A tyrosine on a β-strand offers both an aromatic ring and a hydroxyl group to anything approaching this site. It belongs to the target, a PilZ domain-containing protein from Eubacteriales, and the binder is a helical miniprotein of 64 residues. Every structure here is computed, and every effect on binding is a model's prediction, never a measurement.

Target sequence: MLEKRKHKRLKMEHALELARLNADGTADGGVVNADILNISRGGVGFLSRKRLEVGSYYDTRISLFSREMIDAVLEIVHVEEQEKGYYYGGEFIGISDSDAVKIDIYQVFHDI

Starting binder: MSSREYRNEMREFVILLLRLAGGDPEEAERAGEEFIRRTRYPSLKRQMERFLEKELKRMREAQQ

This is the structural model for those sequences.
């Protein structure tokens, strides 16, 4: 259960784009857009109305406040039902040192 | 290496392991190590090694 304070944290609307990775190299759905609630160099917490499977992998693109873009592979590791949709936890499967620094800088200025 | 190039390389590695996930862990280990050997950037290699170790553990546990 999210704390009331976490539920009202600043979110990054439409900042996360996801496309599912499959063994045959295809994406079986289009690009999913999601709102980021939290981000660290280890992963993201995000909201979506779409059903995503825990244990699945996604190509992602993340838009930071300064118009910085980060591309990363993400694994879905947690899901919680919300009143309208789902809250997901995603873990980065590797992230470059430069992208990790971008996230750290962003967090300092935006407390997210 | 750009953020997209980094992701694309990791994506190909993940897809390789997804294809091998239902098979022999020793085959997955050999193929994963070969892919990592061809990867030129040390930080990316380290992250691939960590991911491979995790996935091999998962595969071996599933076969108990």
């Amino acid at each position: 259960m999210l704390e009331k304070r976490k539920h009202k944290r600043l979110k990054m609307e439409h900042a996360l784009e996801l496309a599912r990775l499959n063994a045959d190299g295809t994406a079986d759905g289009g690009v999913v857009n999601a709102d980021i609630l939290n981000i660290s160099r280890g992963g993201v917490g995000f909201l979506s109305r779409k059903r995503l499977e825990v244990g699945s992998y996604y190509d992602t693109r993340i838009s930071l406040f300064s118009r910085e873009m980060i591309d990363a592979v993400l694994e879905i590791v947690h899901v919680e039902e919300q009143e309208k949709g789902y809250y997901y936890g995603g873990e980065f499967i590797g992230i470059s040192d430069s992208d990790a620094v971008k996230i750290d800088i962003y967090q300092v200025f935006h407390d997210i | 290496m750009s953020s997209r190039e980094y992701r694309n390389e990791m994506r190909e590695f993940v897809i390789l392991l997804l294809r091998l996930a239902g098979g022999d862990p020793e085959e997955a280990e050999r193929a994963g190590e070969e892919f990592i050997r061809r990867t030129r950037y040390p930080s990316l290699k380290r992250q691939m090694e960590r991911f491979l170790e995790k996935e091999l553990k998962r595969m071996r546990e599933a076969q108990q």

That tyrosine is Tyr57. With the target's Leu21, Val73 and Ile93 it forms a largely nonpolar surface, bordered by the acidic Asp59, Asp71 and Glu75. The binder lays helices 1 and 3 across it. Each mutant is compared with the template, the best design so far, which is initially the starting binder.

Changing Ser3 to Lys, at the start of helix 1, decreases predicted affinity. Serine hydrogen-bonds to the target's Asp99 and Asp71 backbone. Lysine instead reaches the Met69 backbone and rests against Asp99, but comes near the target's Lys102. Repulsion there may contribute, as may the lost salt bridge from binder Arg7 to target Asp59.

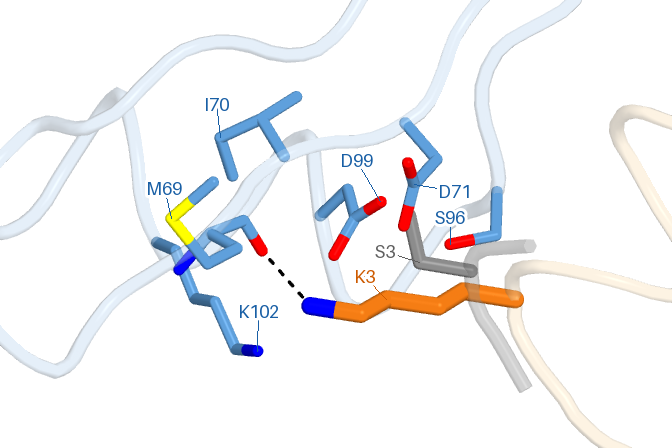
Ser3 to Lys near Asp71, Asp99 and Lys102, with the old side chain gray, the new one orange and target residues blue. These views use one predicted model apiece and draw its polar contacts as dashes; the text goes by what most predictions agree on, which may be fewer bonds.

Next door, Arg4 to His leaves predicted affinity about the same. Arginine forms a salt bridge with the target's Asp71 but sits close to its positive Arg61, while histidine hardly reaches either. An attraction and a repulsion may be disappearing together.

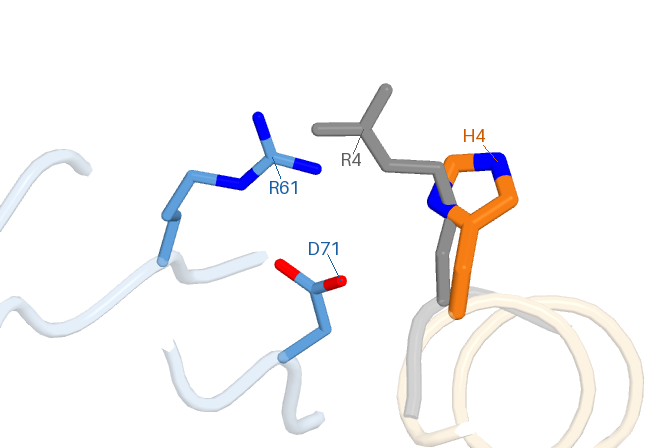
Arg4 to His beside the target's Arg61 and Asp71.

Met10 to Glu, midway along helix 1, brings a predicted loss. Methionine lies against the target's Val73, Ile93 and Gly94. Glutamate hydrogen-bonds to the backbone of Val73 and Gly94 but gives up Ile93. The new bonds probably cannot repay the cost of stripping water from a charge.

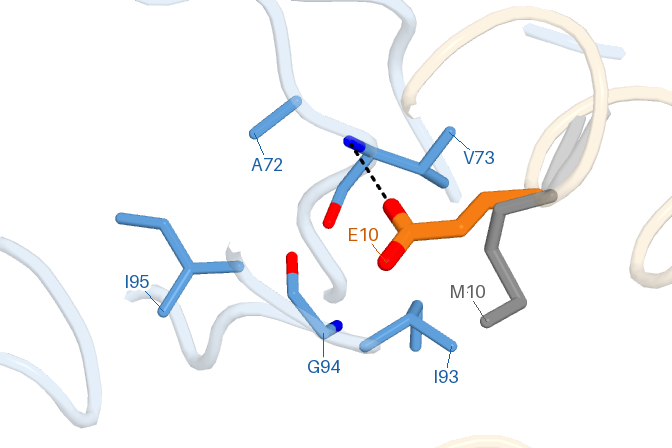
Met10 to Glu among the target's Val73, Ile93 and Gly94.

With Met10 to Lys, predicted affinity decreases sharply. No reliable binding arrangement emerges, so contacts cannot be compared. Since both charges fare worse than methionine, this patch appears to favor a nonpolar partner.

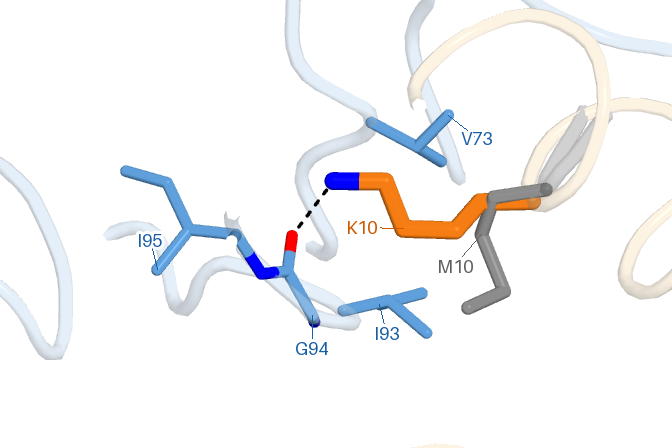
Met10 to Lys with the target's Val73, Ile93 and Gly94.

One helical turn further, Val14 to Asp produces a large predicted loss. Valine nestles against the target's Leu21 and Tyr57, whereas the mutant cannot be placed with confidence. A carboxylate is presumably a poor match for those hydrophobic surfaces.

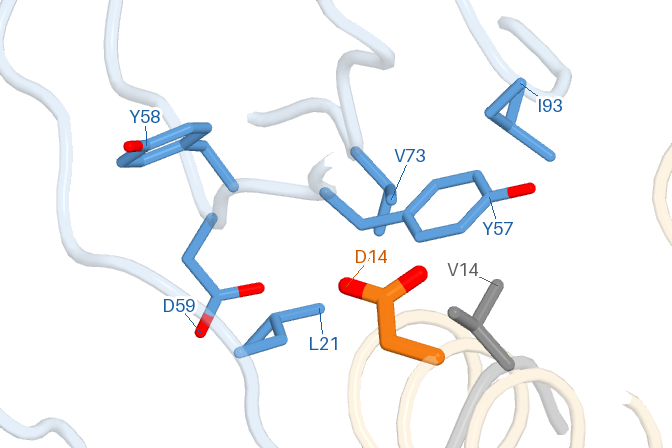
Val14 to Asp, overlaid on the template's pose, near the target's Leu21, Tyr57 and Asp59.

Changing Leu18 to Ile, late in helix 1, greatly decreases predicted affinity. Leucine touches the target's Tyr57 and the loop from Leu21 to Ala23, and with isoleucine the placement becomes uncertain. These amino acids are isomers, so shape is the likely issue: isoleucine branches closer to the backbone.

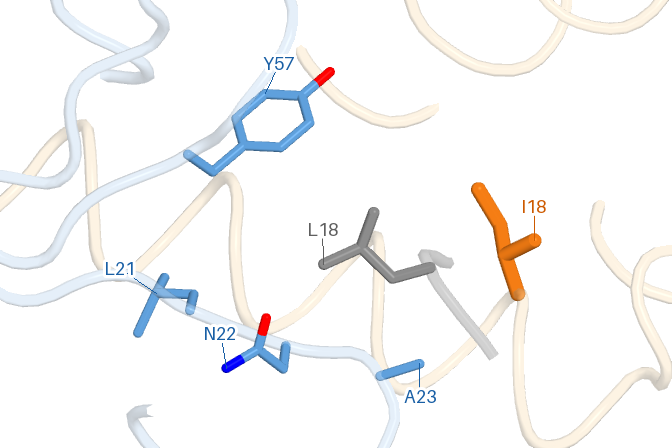
Leu18 to Ile, overlaid on the template's pose, by the target's Leu21, Ala23 and Tyr57.

Tyr6 to Leu, early in helix 1, makes little difference to predicted affinity. The ring spans the target's Gly94, Ile95 and Ser96, while leucine reaches only Ser96. The wider coverage seems to contribute little.

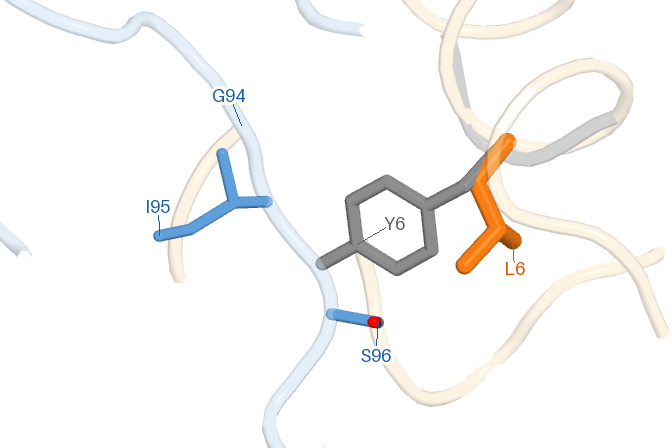
Tyr6 to Leu alongside the target's Gly94, Ile95 and Ser96.

For Leu18 to Tyr, the result is a predicted loss. Tyrosine keeps the target's Asn22, Ala23 and Tyr57 but misses Leu21. A broad, rigid ring may fit less well between loop and strand.

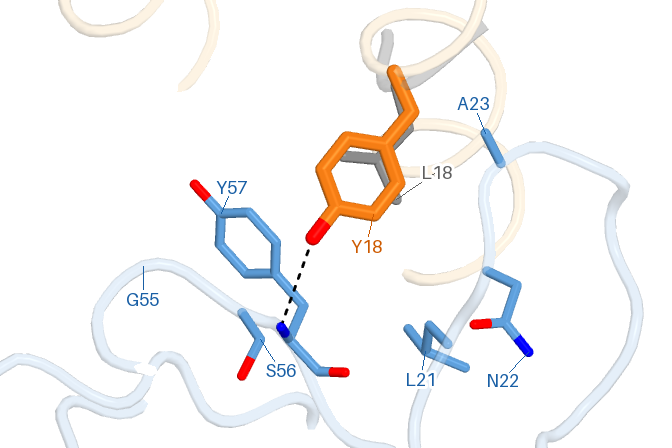
Leu18 to Tyr between the target's Leu21, Asn22, Ala23 and Tyr57.

Arg19 to Gly, near the end of helix 1, is roughly neutral for predicted affinity. Arginine leans on the target's Ala23 and hydrogen-bonds to its backbone, while glycine only grazes it. Such a peripheral bond may be worth little because water can replace it.

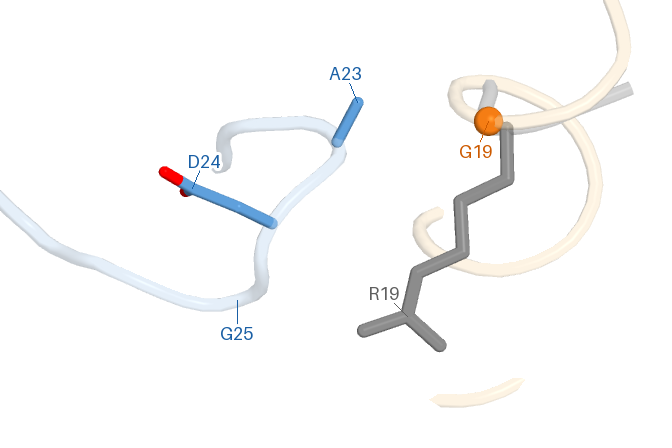
Arg19 to Gly next to the target's Ala23, Asp24 and Gly25.

When the change is Leu18 to Phe, predicted affinity decreases. The ring keeps only the target's Ala23 and Tyr57. Binder Val14 also loses Tyr57, and binder Arg58 loses both Tyr57 and the target's Glu75. Rings fare worse with or without a hydroxyl, again pointing to shape.

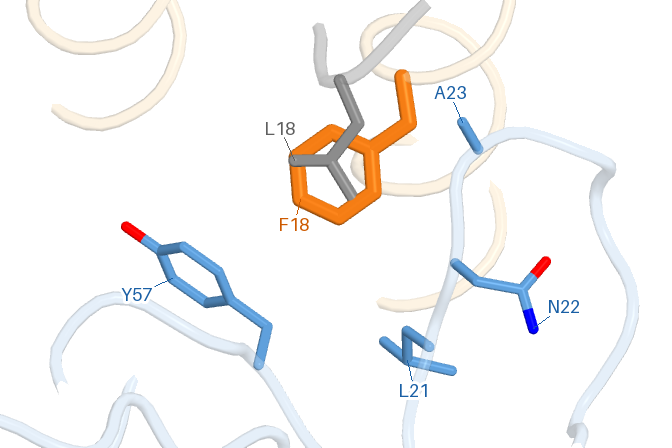
Leu18 to Phe with the target's Leu21, Ala23 and Tyr57.

On helix 3, Phe51 to Ile leaves predicted affinity essentially level. Phenylalanine touches the target's Tyr57 and Ile93, and isoleucine only Ile93. Neighbors may compensate, since binder Glu55 now lies against Tyr57 and binder Gln47 against Ile93.

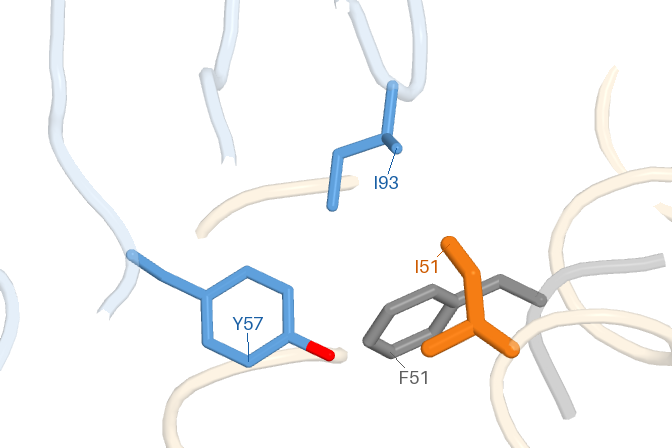
Phe51 to Ile facing the target's Tyr57 and Ile93.

Back on helix 1, Val14 to Tyr gives a steep predicted loss. Valine's fit against the target's Leu21 and Tyr57 gives way to no dependable placement. Taken with aspartate, this suggests a space that tolerates neither charge nor much bulk.

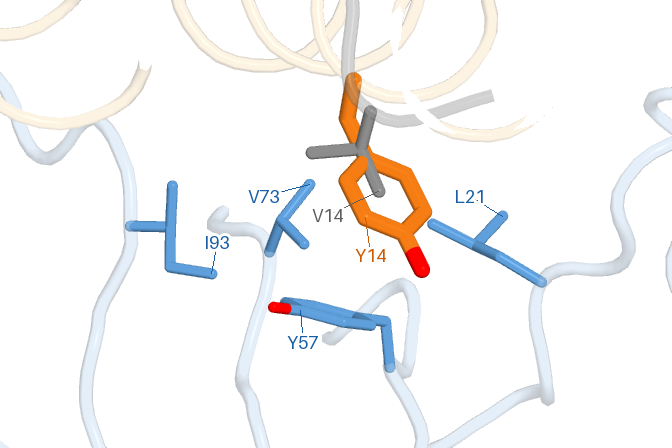
Val14 to Tyr near the target's Leu21, Tyr57, Val73 and Ile93.

Predicted affinity holds about steady with Tyr6 to His. Like leucine, histidine retains the target's Ser96 and lets go of Gly94 and Ile95. Polar and nonpolar replacements both serve, suggesting an undemanding position.

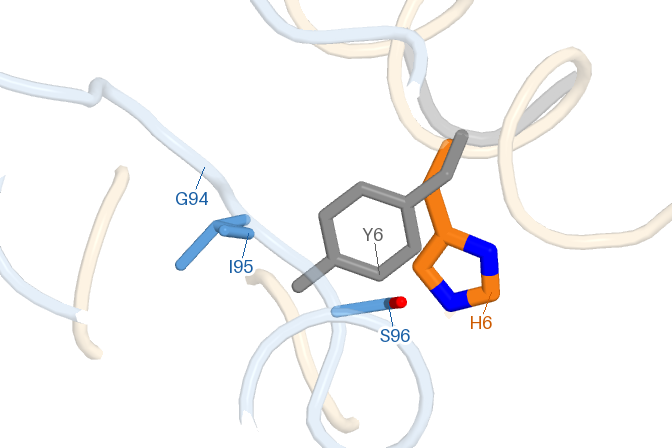
Tyr6 to His by the target's Gly94, Ile95 and Ser96.

Glu12 to Asn, in helix 1, increases predicted affinity. Neither side chain touches the target consistently, so contacts do not explain the result. Removing a negative charge might help near an acidic site, but that is conjecture. This mutant becomes the template.

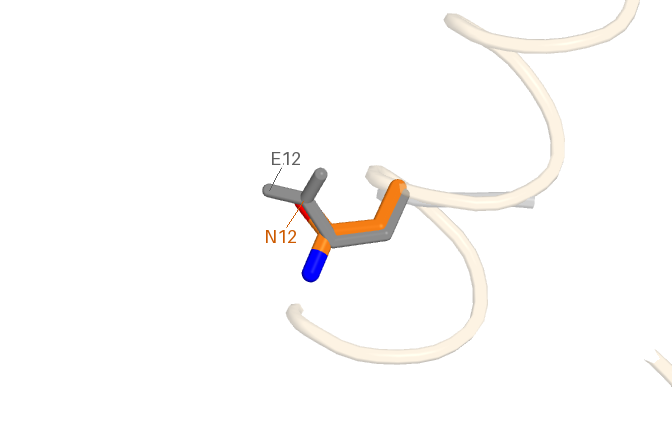
Glu12 to Asn, with no target residue close enough to draw.

On the Asn12 template, Glu55 to Met in helix 3 yields a predicted gain. Glutamate hydrogen-bonds to the target's Tyr57, which methionine merely brushes, and binder Ser3 loses its bond to the target's Asp71 backbone. No new contact accounts for the gain, though shedding a negative charge on the helix facing the target's Glu75 could help. Met55 is carried forward.

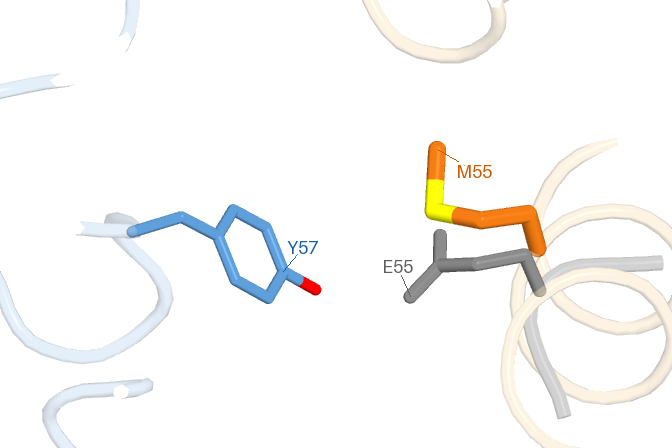
Glu55 to Met beside the target's Tyr57.

Ile15 to Leu, in helix 1, decreases predicted affinity. The side chain's contact shifts from the target's Gly25 to Leu21, and binder Ser3 regains the Asp71 backbone. Nothing here clearly explains the loss, although isoleucine may suit the loop's contour better.

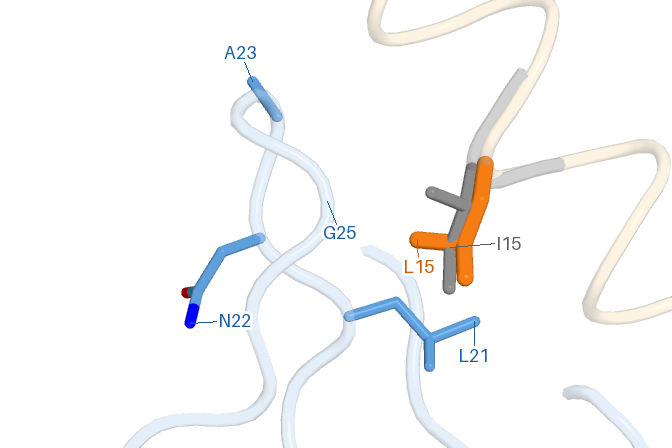
Ile15 to Leu near the target's Leu21 and Gly25.

At the start of helix 3, Ser43 to Phe results in a predicted loss. Serine scarcely reaches the target's Asp97, while phenylalanine presses on Ser96 and Asp97. Meanwhile binder Arg7 loses its bond to the target's Thr60 backbone, and binder Met10 and Gln47 lose interactions with Gly94. Bulk at this polar edge may nudge the binder out of position.

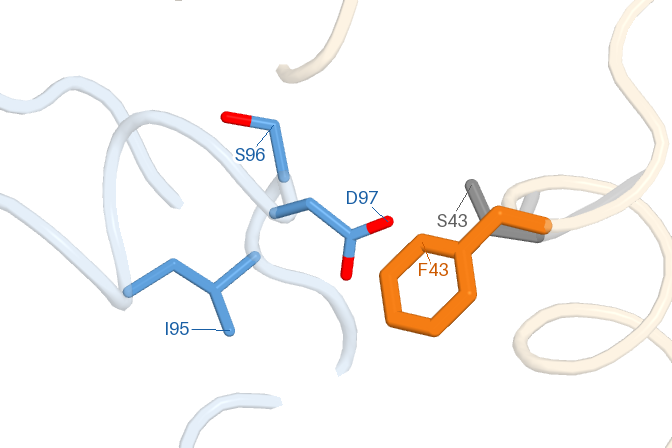
Ser43 to Phe against the target's Ser96 and Asp97.

With Met10 to Phe, predicted affinity increases. The ring meets the same target residues as methionine, Val73, Ile93 and Gly94, although binder Gln47 loses its bond to the Gly94 backbone. A broader, stiffer nonpolar group probably covers the patch better, consistent with the losses for charged residues here. Phe10 joins the template.

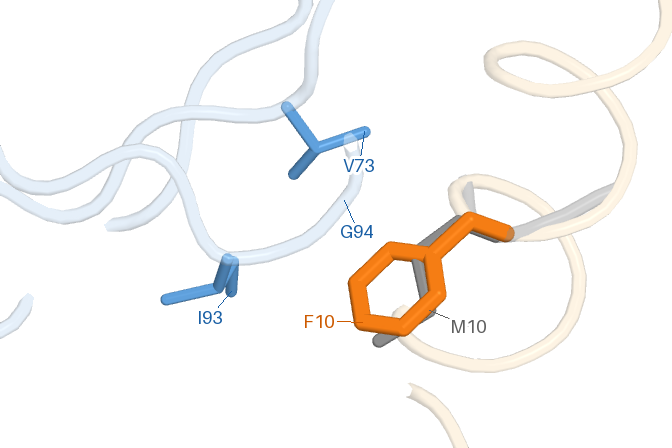
Met10 to Phe over the target's Val73, Ile93 and Gly94.

The best design overall therefore carries Phe10, Asn12 and Met55. It shows a large predicted gain over the starting binder, and its interface is modelled with confidence.

Final binder: MSSREYRNEFRNFVILLLRLAGGDPEEAERAGEEFIRRTRYPSLKRQMERFLEKMLKRMREAQQ

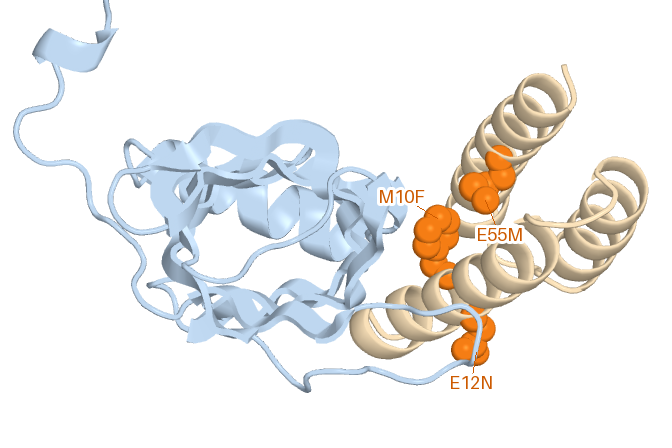
The final complex, with the target pale blue, the binder pale orange and the changed side chains as orange spheres.

For this target, the predictions favor a well-fitted nonpolar center. Binder position 10 prefers phenylalanine over the target's Val73, Ile93 and Gly94. Position 14 favors a small hydrophobic residue, valine, against Leu21 and Tyr57, and position 18 favors leucine between Tyr57 and the neighboring loop. Isoleucine is preferred to leucine at 15, while either phenylalanine or isoleucine can cover Ile93 from 51.

Around that center, binder Arg7 pairs with the target's Asp59 and Asp71, Arg11 with Asp59, and Lys54 and Arg58 with Glu75. These residues are never varied, so their individual worth is untested. Positions 4, 6 and 19 tolerate the replacements tried, and uncharged residues do better than glutamate at 12 and 55. The predictions argue against charge at 10 or 14, aromatic rings at 14, 18 or 43, isoleucine at 18, and lysine at 3, close to the target's Lys102.